A tryptophan offers its broad ring from a helix at this site, which also holds aliphatic side chains, lysines and acidic residues. The target is a PIN domain-containing protein from a Flavobacteriales bacterium, and the binder is an antibody Fv. Nothing here is measured: the structures and all effects on binding are a model's predictions.

Target sequence: MKLLLDTHVLLWFQAGDQALPKAAEQAIRSEANEAFVSMVSFWEIGLKHSIGKLPLRKPLDVFLSTITEAAFQILPLDIPHIVASSALPLHHRDPFDRMLIGQAKHEGMHLITVDAQFRAYDVPLIGL

Starting binder: VH: QVQLVESGPGLVQPSQSLSITCTVSGFTSTEYADHWVRQSPGKGLEWLGVIFYNDEKRYNAAFISRLSITKDNSKSQVFFKMNSLQPNDTAVYYCDRHDVVNDEDNYWGQGTLVTVSA VL: DVLMTQSPLSLPVSLGDQASISCRSSQTFPEILAFLALEWYLQKPGQSPKLLIYKLSNRAYGVPDRFSGSGSGTDFTLKISRVEAEDLGVYYCFQSLKFPPTFGGGTKLEIK

Co-folded model of the target and the binder:
């Protein structure tokens, strides 16, 4: 399966945090799956860091490079992702979440998330 | 379930120091921020400072000269100290833990009233 | 510091009414940054504040869908479509976009 991590799941996985459900962790680690991280999540991390809401143990550029050097594939943002996101129902307005949903729908991916608000969208979910 | 409990002195004499302990239980995430907020009649809610899981600290400039926030992870405790209290420091003092990853996870203690006698 | 100015200070309602609470910031928040850091709290008498809305418009766990948050720029709004007795208390907006984080002055939702 192609898996797209939401930003929370990415951060928990990188930290080895117990908040990450075992089913989500197992799916990400499985060799049967292709785990993707979106540039949208990198942008969200950068913005949260810049406003002081997300402290990091290392400089931002080092932290993000560590993710790019891991076994994740990096999903760039593309015009079809933006089109898919703009067509989503307005169940909530978080632009980062909406872009991730649009990307997953367009690319045929499962979203890995613990956020129950994602259930309102027509996209396969793992972690709930 | 997550609980935060503030423990403080209740009554403080002018120019003395205030020490409050926040004891946290039931919290499982490793990336968090512990905020301190006070509430006084007429002034509402005032943010005082924060200590993060990685020991990074930030203080409101209005209090920075007299405020110290520390923690003991082995006891799941956060310590708030403020020097040189005056009657206008009378307030309910709260600790408030935010999960820095999951923005929905925001937990407040019940608060502790601190009265600075006139 | 970013000043968060709430209006009205007191909002008397009948049960079942719609209610709208305004919060205005002293600095402009671009919409994308407001989604990171704009929150609403409800404080009932004798209780600590409780998170109601996070990321501008997301309802916290257990918050009914009659609550909705919105806004951009300097103007942010909390709406309650049908007020119930459990909704009474003081509402605070909160920004953590610009240091230091600041609360609004509060809006008391009360019975006429």
């Amino acid at each position: 399966m192609k898996l797209l991590l939401d930003t929370h799941v990415l951060l928990w996985f990188q930290a080895g945090d117990q908040a990450l459900p075992k089913a989500a962790e197992q799916a990400i680690r499985s060799e049967a799956n292709e785990a993707f991280v979106s540039m949208v999540s990198f942008w969200e991390i950068g913005l949260k860091h810049s406003i002081g809401k997300l402290p990091l143990r290392k400089p931002l550029d080092v932290f993000l490079s560590t993710i790019t050097e891991a076994a994740f594939q990096i999903l760039p943002l593309d015009i079809p992702h933006i089109v898919a996101s703009s067509a989503l129902p307005l169940h909530h307005r978080d632009p980062f979440d909406r872009m991730l949903i649009g990307q997953a729908k367009h690319e045929g991916m499962h979203l890995i998330t613990v956020d129950a608000q994602f259930r309102a969208y027509d996209v396969p979910l793992i972690g709930l | 379930q997550v609980q935060l409990v503030e423990s403080g002195p209740g009554l403080v004499q002018p120019s003395q120091s205030l020490s409050i302990t926040c004891t946290v239980s039931g919290f499982t995430s490793t990336e968090y921020a512990d905020h301190w907020v006070r509430q006084s009649p007429g002034k509402g809610l005032e943010w005082l400072g924060v200590i993060f899981y990685n020991d990074e600290k930030r203080y409101n400039a209005a209090f920075i000269s007299r405020l110290s926030i520390t923690k003991d992870n082995s006891k799941s405790q956060v310590f708030f100290k403020m020097n040189s209290l005056q009657p206008n420091d009378t307030a309910v003092y709260y600790c408030d833990r935010h999960d820095v990853v999951n923005d929905e996870d925001n937990y407040w203690g019940q608060g502790t009233l601190v009265t600075v006698s006139a | 510091d970013v000043l968060m100015t709430q209006s009205p200070l007191s909002l008397p309602v009948s049960l079942g009414d719609q209610a709208s609470i305004s919060c205005r910031s002293s600095q402009t928040f671009p919409e994308i940054l407001a989604f990171l850091a704009l929150e609403w709290y409800l404080q009932k008498p004798g209780q600590s504040p409780k998170l109601l809305i996070y990321k501008l418009s997301n309802r916290a766990y257990g918050v009914p869908d009659r609550f909705s948050g919105s806004g951009s720029g300097t103007d942010f709004t909390l709406k309650i479509s049908r007020v119930e007795a459990e909704d009474l208390g003081v509402y605070y907006c909160f920004q953590s976009l610009k240091f230091p984080p600041t609360f609004g002055g509060g809006t008391k939702l009360e019975i006429k």

Binder residues carry H: for the heavy chain or L: for the light, numbered sequentially along each chain; target residues have no prefix. At the outset, CDR-H1 faces Asp17, CDR-H2 lies against Pro55, and CDR-H3 reaches His8, Leu11, Trp12 and Lys48. The light chain covers Leu47, Ile51, Pro95 and Phe96. Each step edits the parent, meaning the best design so far.

Step 1 combines H:T30S and H:Y53R, and predicted binding is weaker. In the parent, H:Thr30 hydrogen-bonds to Asp17, while H:Tyr53 rests against Pro55 and Arg57 and hydrogen-bonds to the Pro55 backbone. The edited binder cannot be placed reliably, so its contacts are unknown. Arginine near Arg57 could be repelled, but the two edits cannot be separated here.

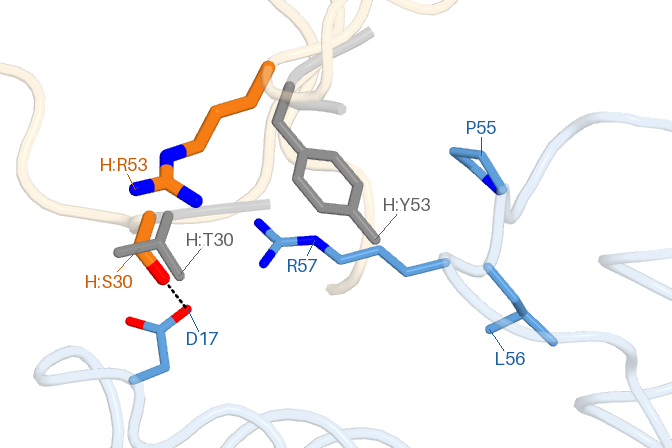
H:T30S and H:Y53R near Asp17, Pro55 and Arg57, with old side chains gray, new ones orange and target residues blue. Throughout, dashed lines are the polar contacts of just the one model drawn; some don't hold up in repeat predictions, and the text doesn't count them.

Step 2, H:S29G with H:E31L, is predicted to boost binding. In CDR-H1, H:Glu31 sits close to Asp17, acid beside acid; leucine removes that charge and packs against Ala15. H:Gly29 gives up the serine's hydrogen bond to Asp17, while H:Asn54 gains one to the Leu56 backbone. Trading repulsion for nonpolar contact is a plausible cause, though neither edit is tested alone. This pair is carried forward.

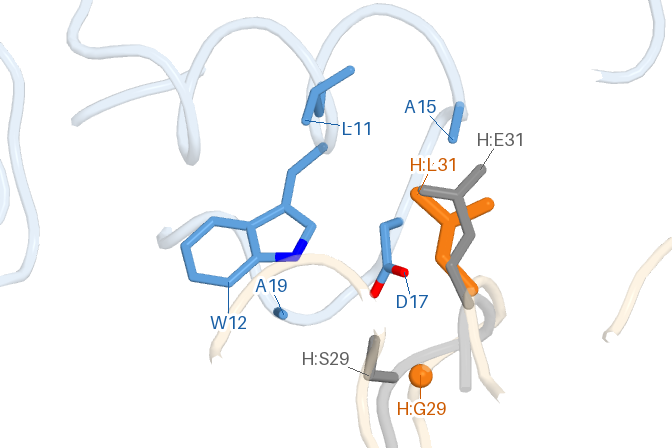
H:S29G and H:E31L near Trp12, Ala15 and Asp17.

In step 3, H:F52K and H:Y53W together are predicted to destabilize the complex greatly. Both original CDR-H2 rings lie against Pro55, and aromatic faces generally pair well with proline. With one ring replaced by a charged chain and the other enlarged, the model finds no dependable arrangement. The parent stays.

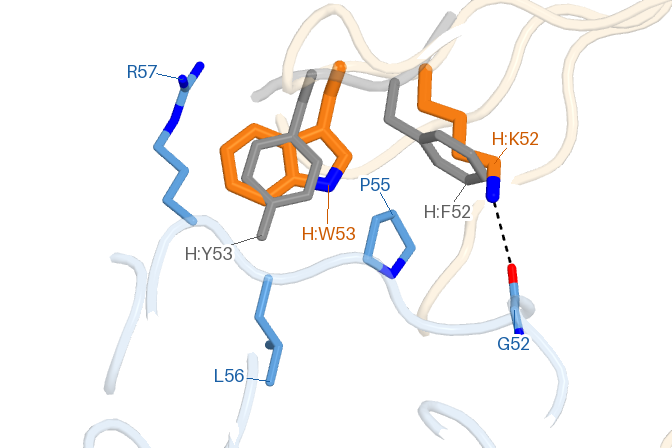
H:F52K and H:Y53W near Pro55, Leu56 and Arg57.

Step 4 makes H:D103G in CDR-H3, and the design is less likely to bind, by the model. The aspartate forms salt bridges with Lys48 and Lys53, whereas glycine keeps no lasting contact. L:Lys55 also ends up near Lys48, a like charge. These lysines appear to need an acidic partner, and the aspartate is retained.

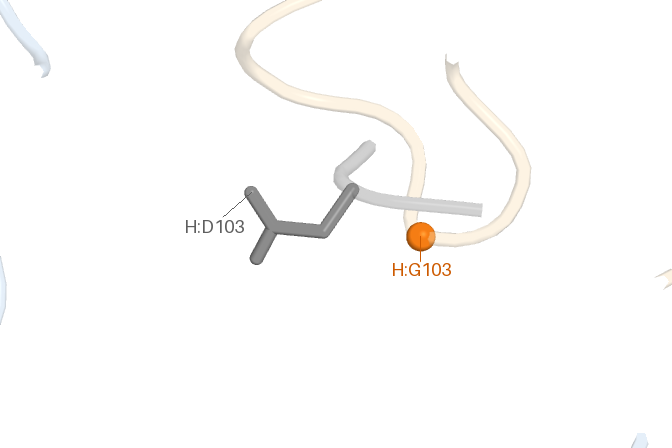
H:D103G, with the old binder laid onto the new pose and no target residue close enough to draw.

With L:I32L in step 5, predicted binding is essentially unchanged. This CDR-L1 isoleucine touches Pro95 and Phe96; leucine keeps Phe96 and exchanges Pro95 for Trp43. The nonpolar patch seems to accept either isomer, and the edit is not adopted.

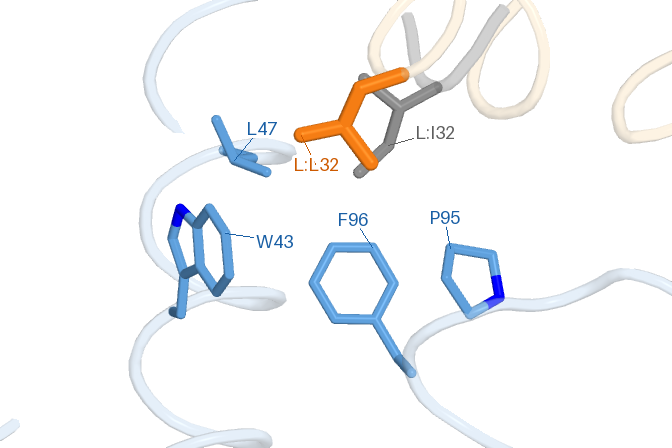
L:I32L near Trp43, Pro95 and Phe96.

Step 6, L:P101H in CDR-L3, is predicted to stabilize the complex. Neither proline nor histidine has a persistent contact with the target. Elsewhere, L:Leu36 gains packing against Lys48 and L:Lys55 a salt bridge to Glu44. The effect may be indirect, through loop shape or chain pairing, but the contacts do not establish how. The histidine joins the parent.

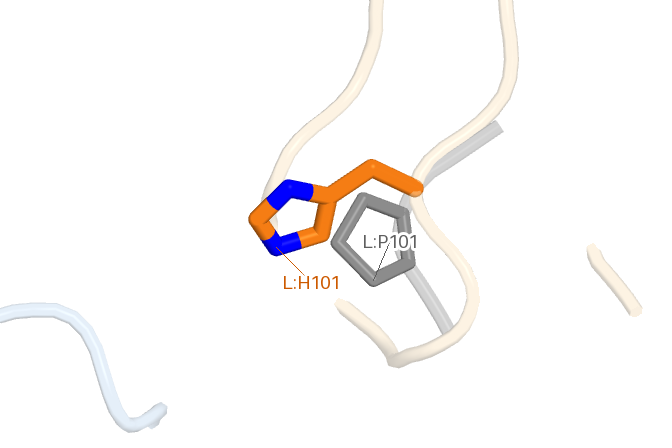
L:P101H, with no target residue close enough to draw.

Step 7 introduces H:D99S in CDR-H3, and predicted binding is stronger. The aspartate only grazes Trp12, and serine makes no regular contact. H:Leu31 gains a backbone hydrogen bond to Asp17, and L:Leu33 now meets Ile51. Removing a charge that has no partner on the target, beside a hydrophobic ring, may help the loops settle. The serine is kept.

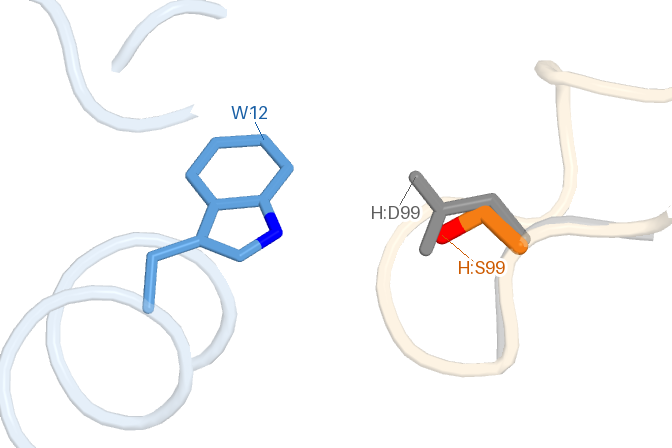
H:D99S beside Trp12.

Step 8 pairs H:L31A with L:L97P and is predicted to diminish binding sharply. Alanine loses the leucine's packing on Ala15 and its backbone bond to Asp17. In CDR-L3, proline only brushes Ile51, which leucine packs against, and neighboring L:Ser96 loses its hydrogen bond to Lys53. Shortened reach and a constrained backbone could each contribute. Both leucines remain.

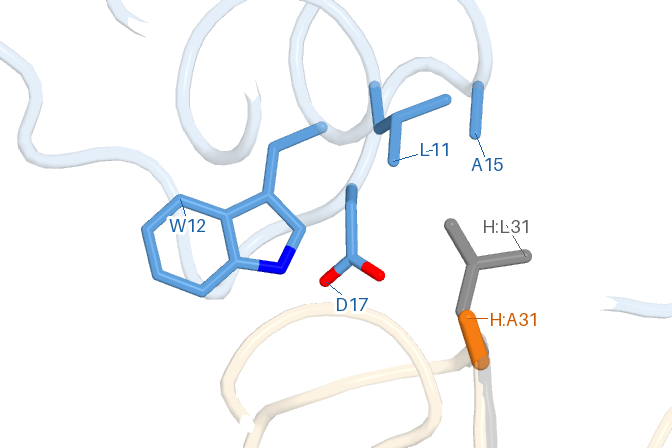
H:L31A near Leu11, Trp12, Ala15 and Asp17.

After H:Y53G in step 9, the design scores below the parent. Glycine loses the tyrosine's packing on Pro55 and Arg57 and its hydrogen bond to the Pro55 backbone. H:Asn54 takes up contact with both residues, but a small amide is apparently a poor substitute for a ring. The edit is dropped.

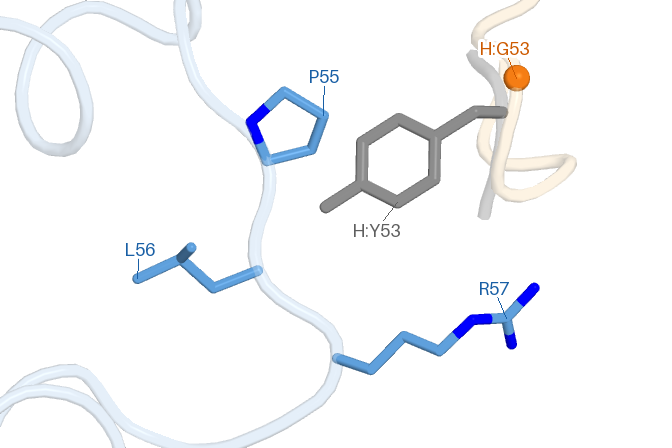
H:Y53G near Pro55, Leu56 and Arg57.

L:F35M, in step 10, leaves predicted binding about level. In CDR-L1, phenylalanine covers Asp94, Pro95 and Phe96, while methionine lies against Arg93 and Pro95. L:Glu31 gains a salt bridge to Arg93, but L:Leu33 leaves Ile51 and L:Leu36 leaves Lys48. Gains and losses seem to cancel, and the parent stands.

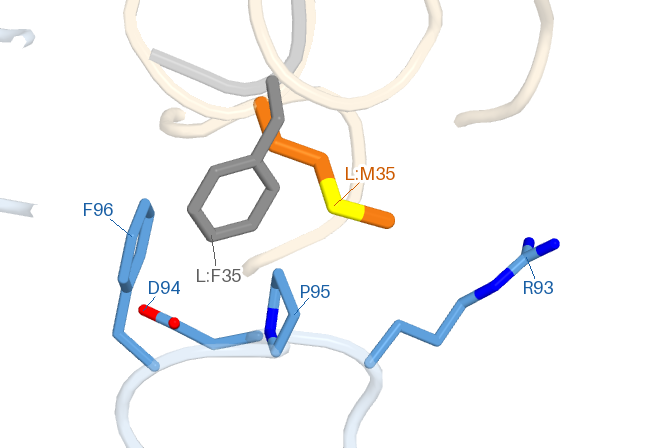
L:F35M near Arg93, Asp94, Pro95 and Phe96.

Step 11 makes H:Y53W alone, with little change in predicted binding. Tryptophan packs against Leu54 and Pro55, and H:Asn54 supplies the hydrogen bond to the Pro55 backbone that tyrosine provides in the parent. Either ring appears to serve, and tyrosine stays. This points to H:F52K, or the combination, as the trouble in step 3, although the parent has changed since then.

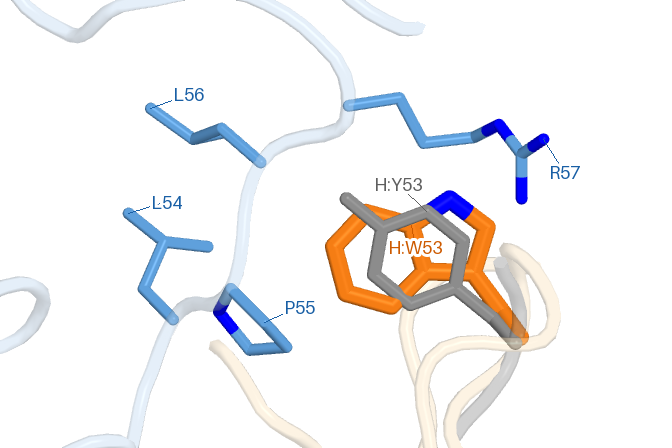
H:Y53W near Leu54, Pro55 and Arg57.

In step 12, H:F52V is predicted to diminish binding. Valine still touches Pro55, as phenylalanine does, but H:Val100 and H:Val101 lose their backbone hydrogen bonds to Lys48, and L:Lys55 comes close to that lysine. The larger ring may help position CDR-H3 as well as cover the proline, and it remains in the parent.

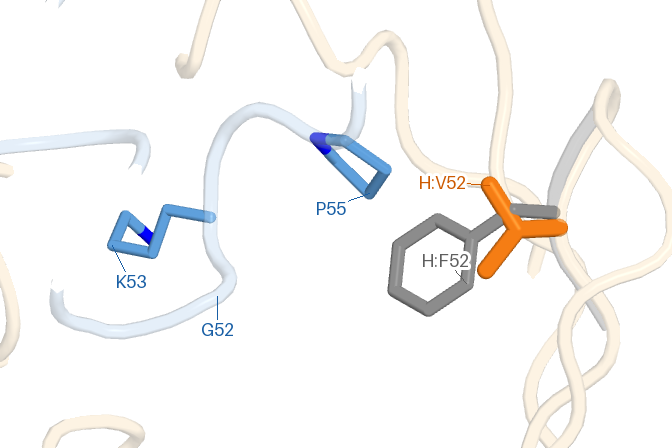
H:F52V near Gly52, Lys53 and Pro55.

Step 13 joins H:N54P to L:L36I, and the model rates the result less likely to bind. Proline touches Arg57 but loses the asparagine's bond to the Leu56 backbone, and H:Tyr53 loses its hold on Pro55 and Arg57. In CDR-L1, isoleucine keeps Leu47 and Ile51, gives up Lys48 and adds a backbone bond to Lys53. Disruption of CDR-H2 looks the likelier cause, though it is not isolated. Neither edit is kept.

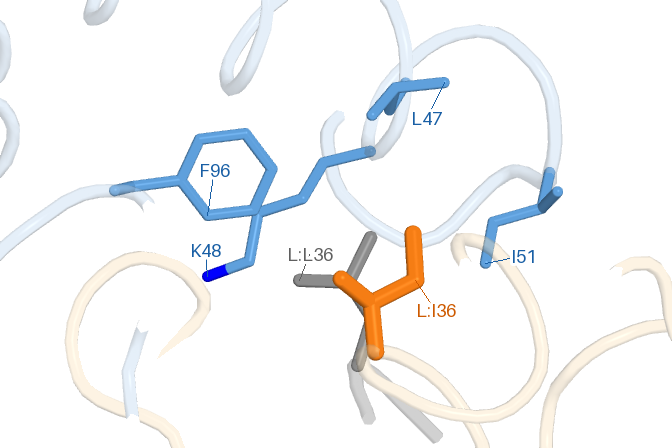
L:L36I near Leu47, Lys48, Ile51 and Phe96.

H:V101M, in step 14, is predicted to destabilize the complex. This CDR-H3 valine fits against His8, Leu11 and Trp12 while its backbone hydrogen-bonds to His8 and Lys48. Methionine reaches farther, to Thr7, Glu44 and Leu54, but loses Trp12 and both bonds. H:Leu31 also leaves Ala15, and H:Tyr53 no longer packs on Pro55. The longer chain probably unseats the loops, so valine stays.

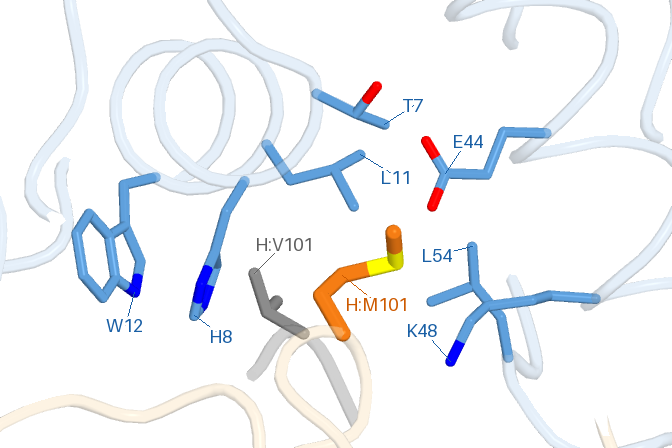
H:V101M among His8, Leu11, Trp12, Glu44, Lys48 and Leu54.

Step 15 makes H:Y53R by itself, and predicted binding is weaker. Arginine holds none of the tyrosine's contacts with Pro55 and Arg57. Together with the glycine and tryptophan results, this suggests that the position needs a ring, and length alone will not do. The edit is discarded; it could also account for the outcome of step 1.

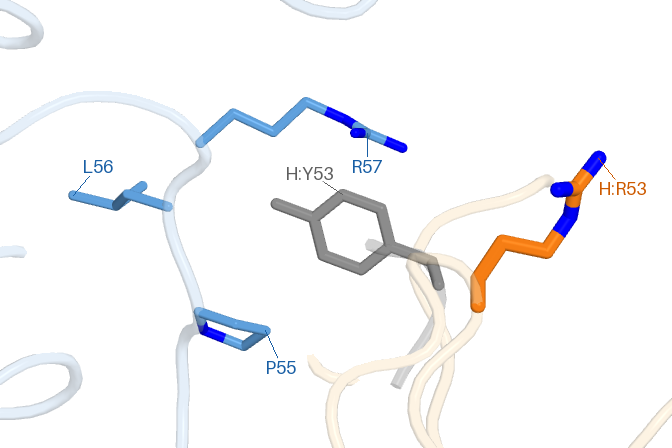
H:Y53R near Pro55, Leu56 and Arg57.

With L:L97I in step 16, the design scores about even with the parent, which is retained. Isoleucine makes only glancing contact with Ile51, where leucine packs against it, and L:Phe99 gains contact with Gly52. Looser packing here seems tolerable, so the weakened Ile51 contact alone is unlikely to explain step 8.

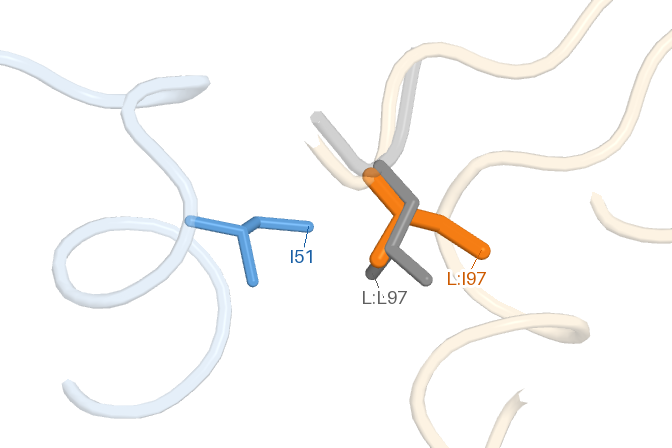
L:L97I beside Ile51.

The best design overall is the one reached in step 7, carrying H:S29G, H:E31L, H:D99S and L:P101H. Its predicted binding is far stronger than that of the starting antibody, and its interface is modelled with confidence.

Final binder: VH: QVQLVESGPGLVQPSQSLSITCTVSGFTGTLYADHWVRQSPGKGLEWLGVIFYNDEKRYNAAFISRLSITKDNSKSQVFFKMNSLQPNDTAVYYCDRHSVVNDEDNYWGQGTLVTVSA VL: DVLMTQSPLSLPVSLGDQASISCRSSQTFPEILAFLALEWYLQKPGQSPKLLIYKLSNRAYGVPDRFSGSGSGTDFTLKISRVEAEDLGVYYCFQSLKFPHTFGGGTKLEIK

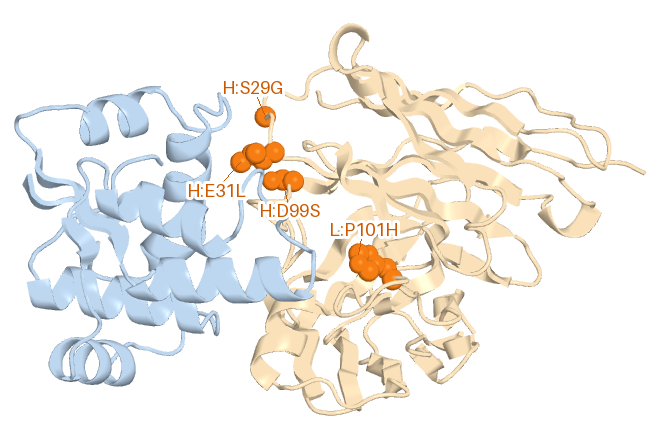
The final complex, with the target pale blue, the binder pale orange and side chains that differ from the start as orange spheres.

For this target, the predictions favor a compact valine at H:101 against His8, Leu11 and Trp12, with the CDR-H3 backbone bonded to His8 and Lys48. They favor an acid at H:103 for Lys48, and rings over Pro55: phenylalanine at H:52 and tyrosine or tryptophan at H:53. The best model also has H:Leu31 on Ala15, H:Thr30 bonded to Asp17, H:Asn54 bonded to the Leu56 backbone, and L:Lys55 paired with Glu44 and Asp94. Nonpolar side chains at L:32, L:35, L:36 and L:97 cover Leu47, Ile51, Pro95 and Phe96, with room for similar residues at L:32, L:35 and L:97. Serine at H:99 and histidine at L:101 are preferred without steadily touching the target.

The predictions argue against lengthening H:101, shrinking the CDR-H2 rings or replacing them with positive charges, and removing the acid at H:103. On evidence from paired edits only, they also discourage glutamate or alanine at H:31 and proline at H:54 or L:97.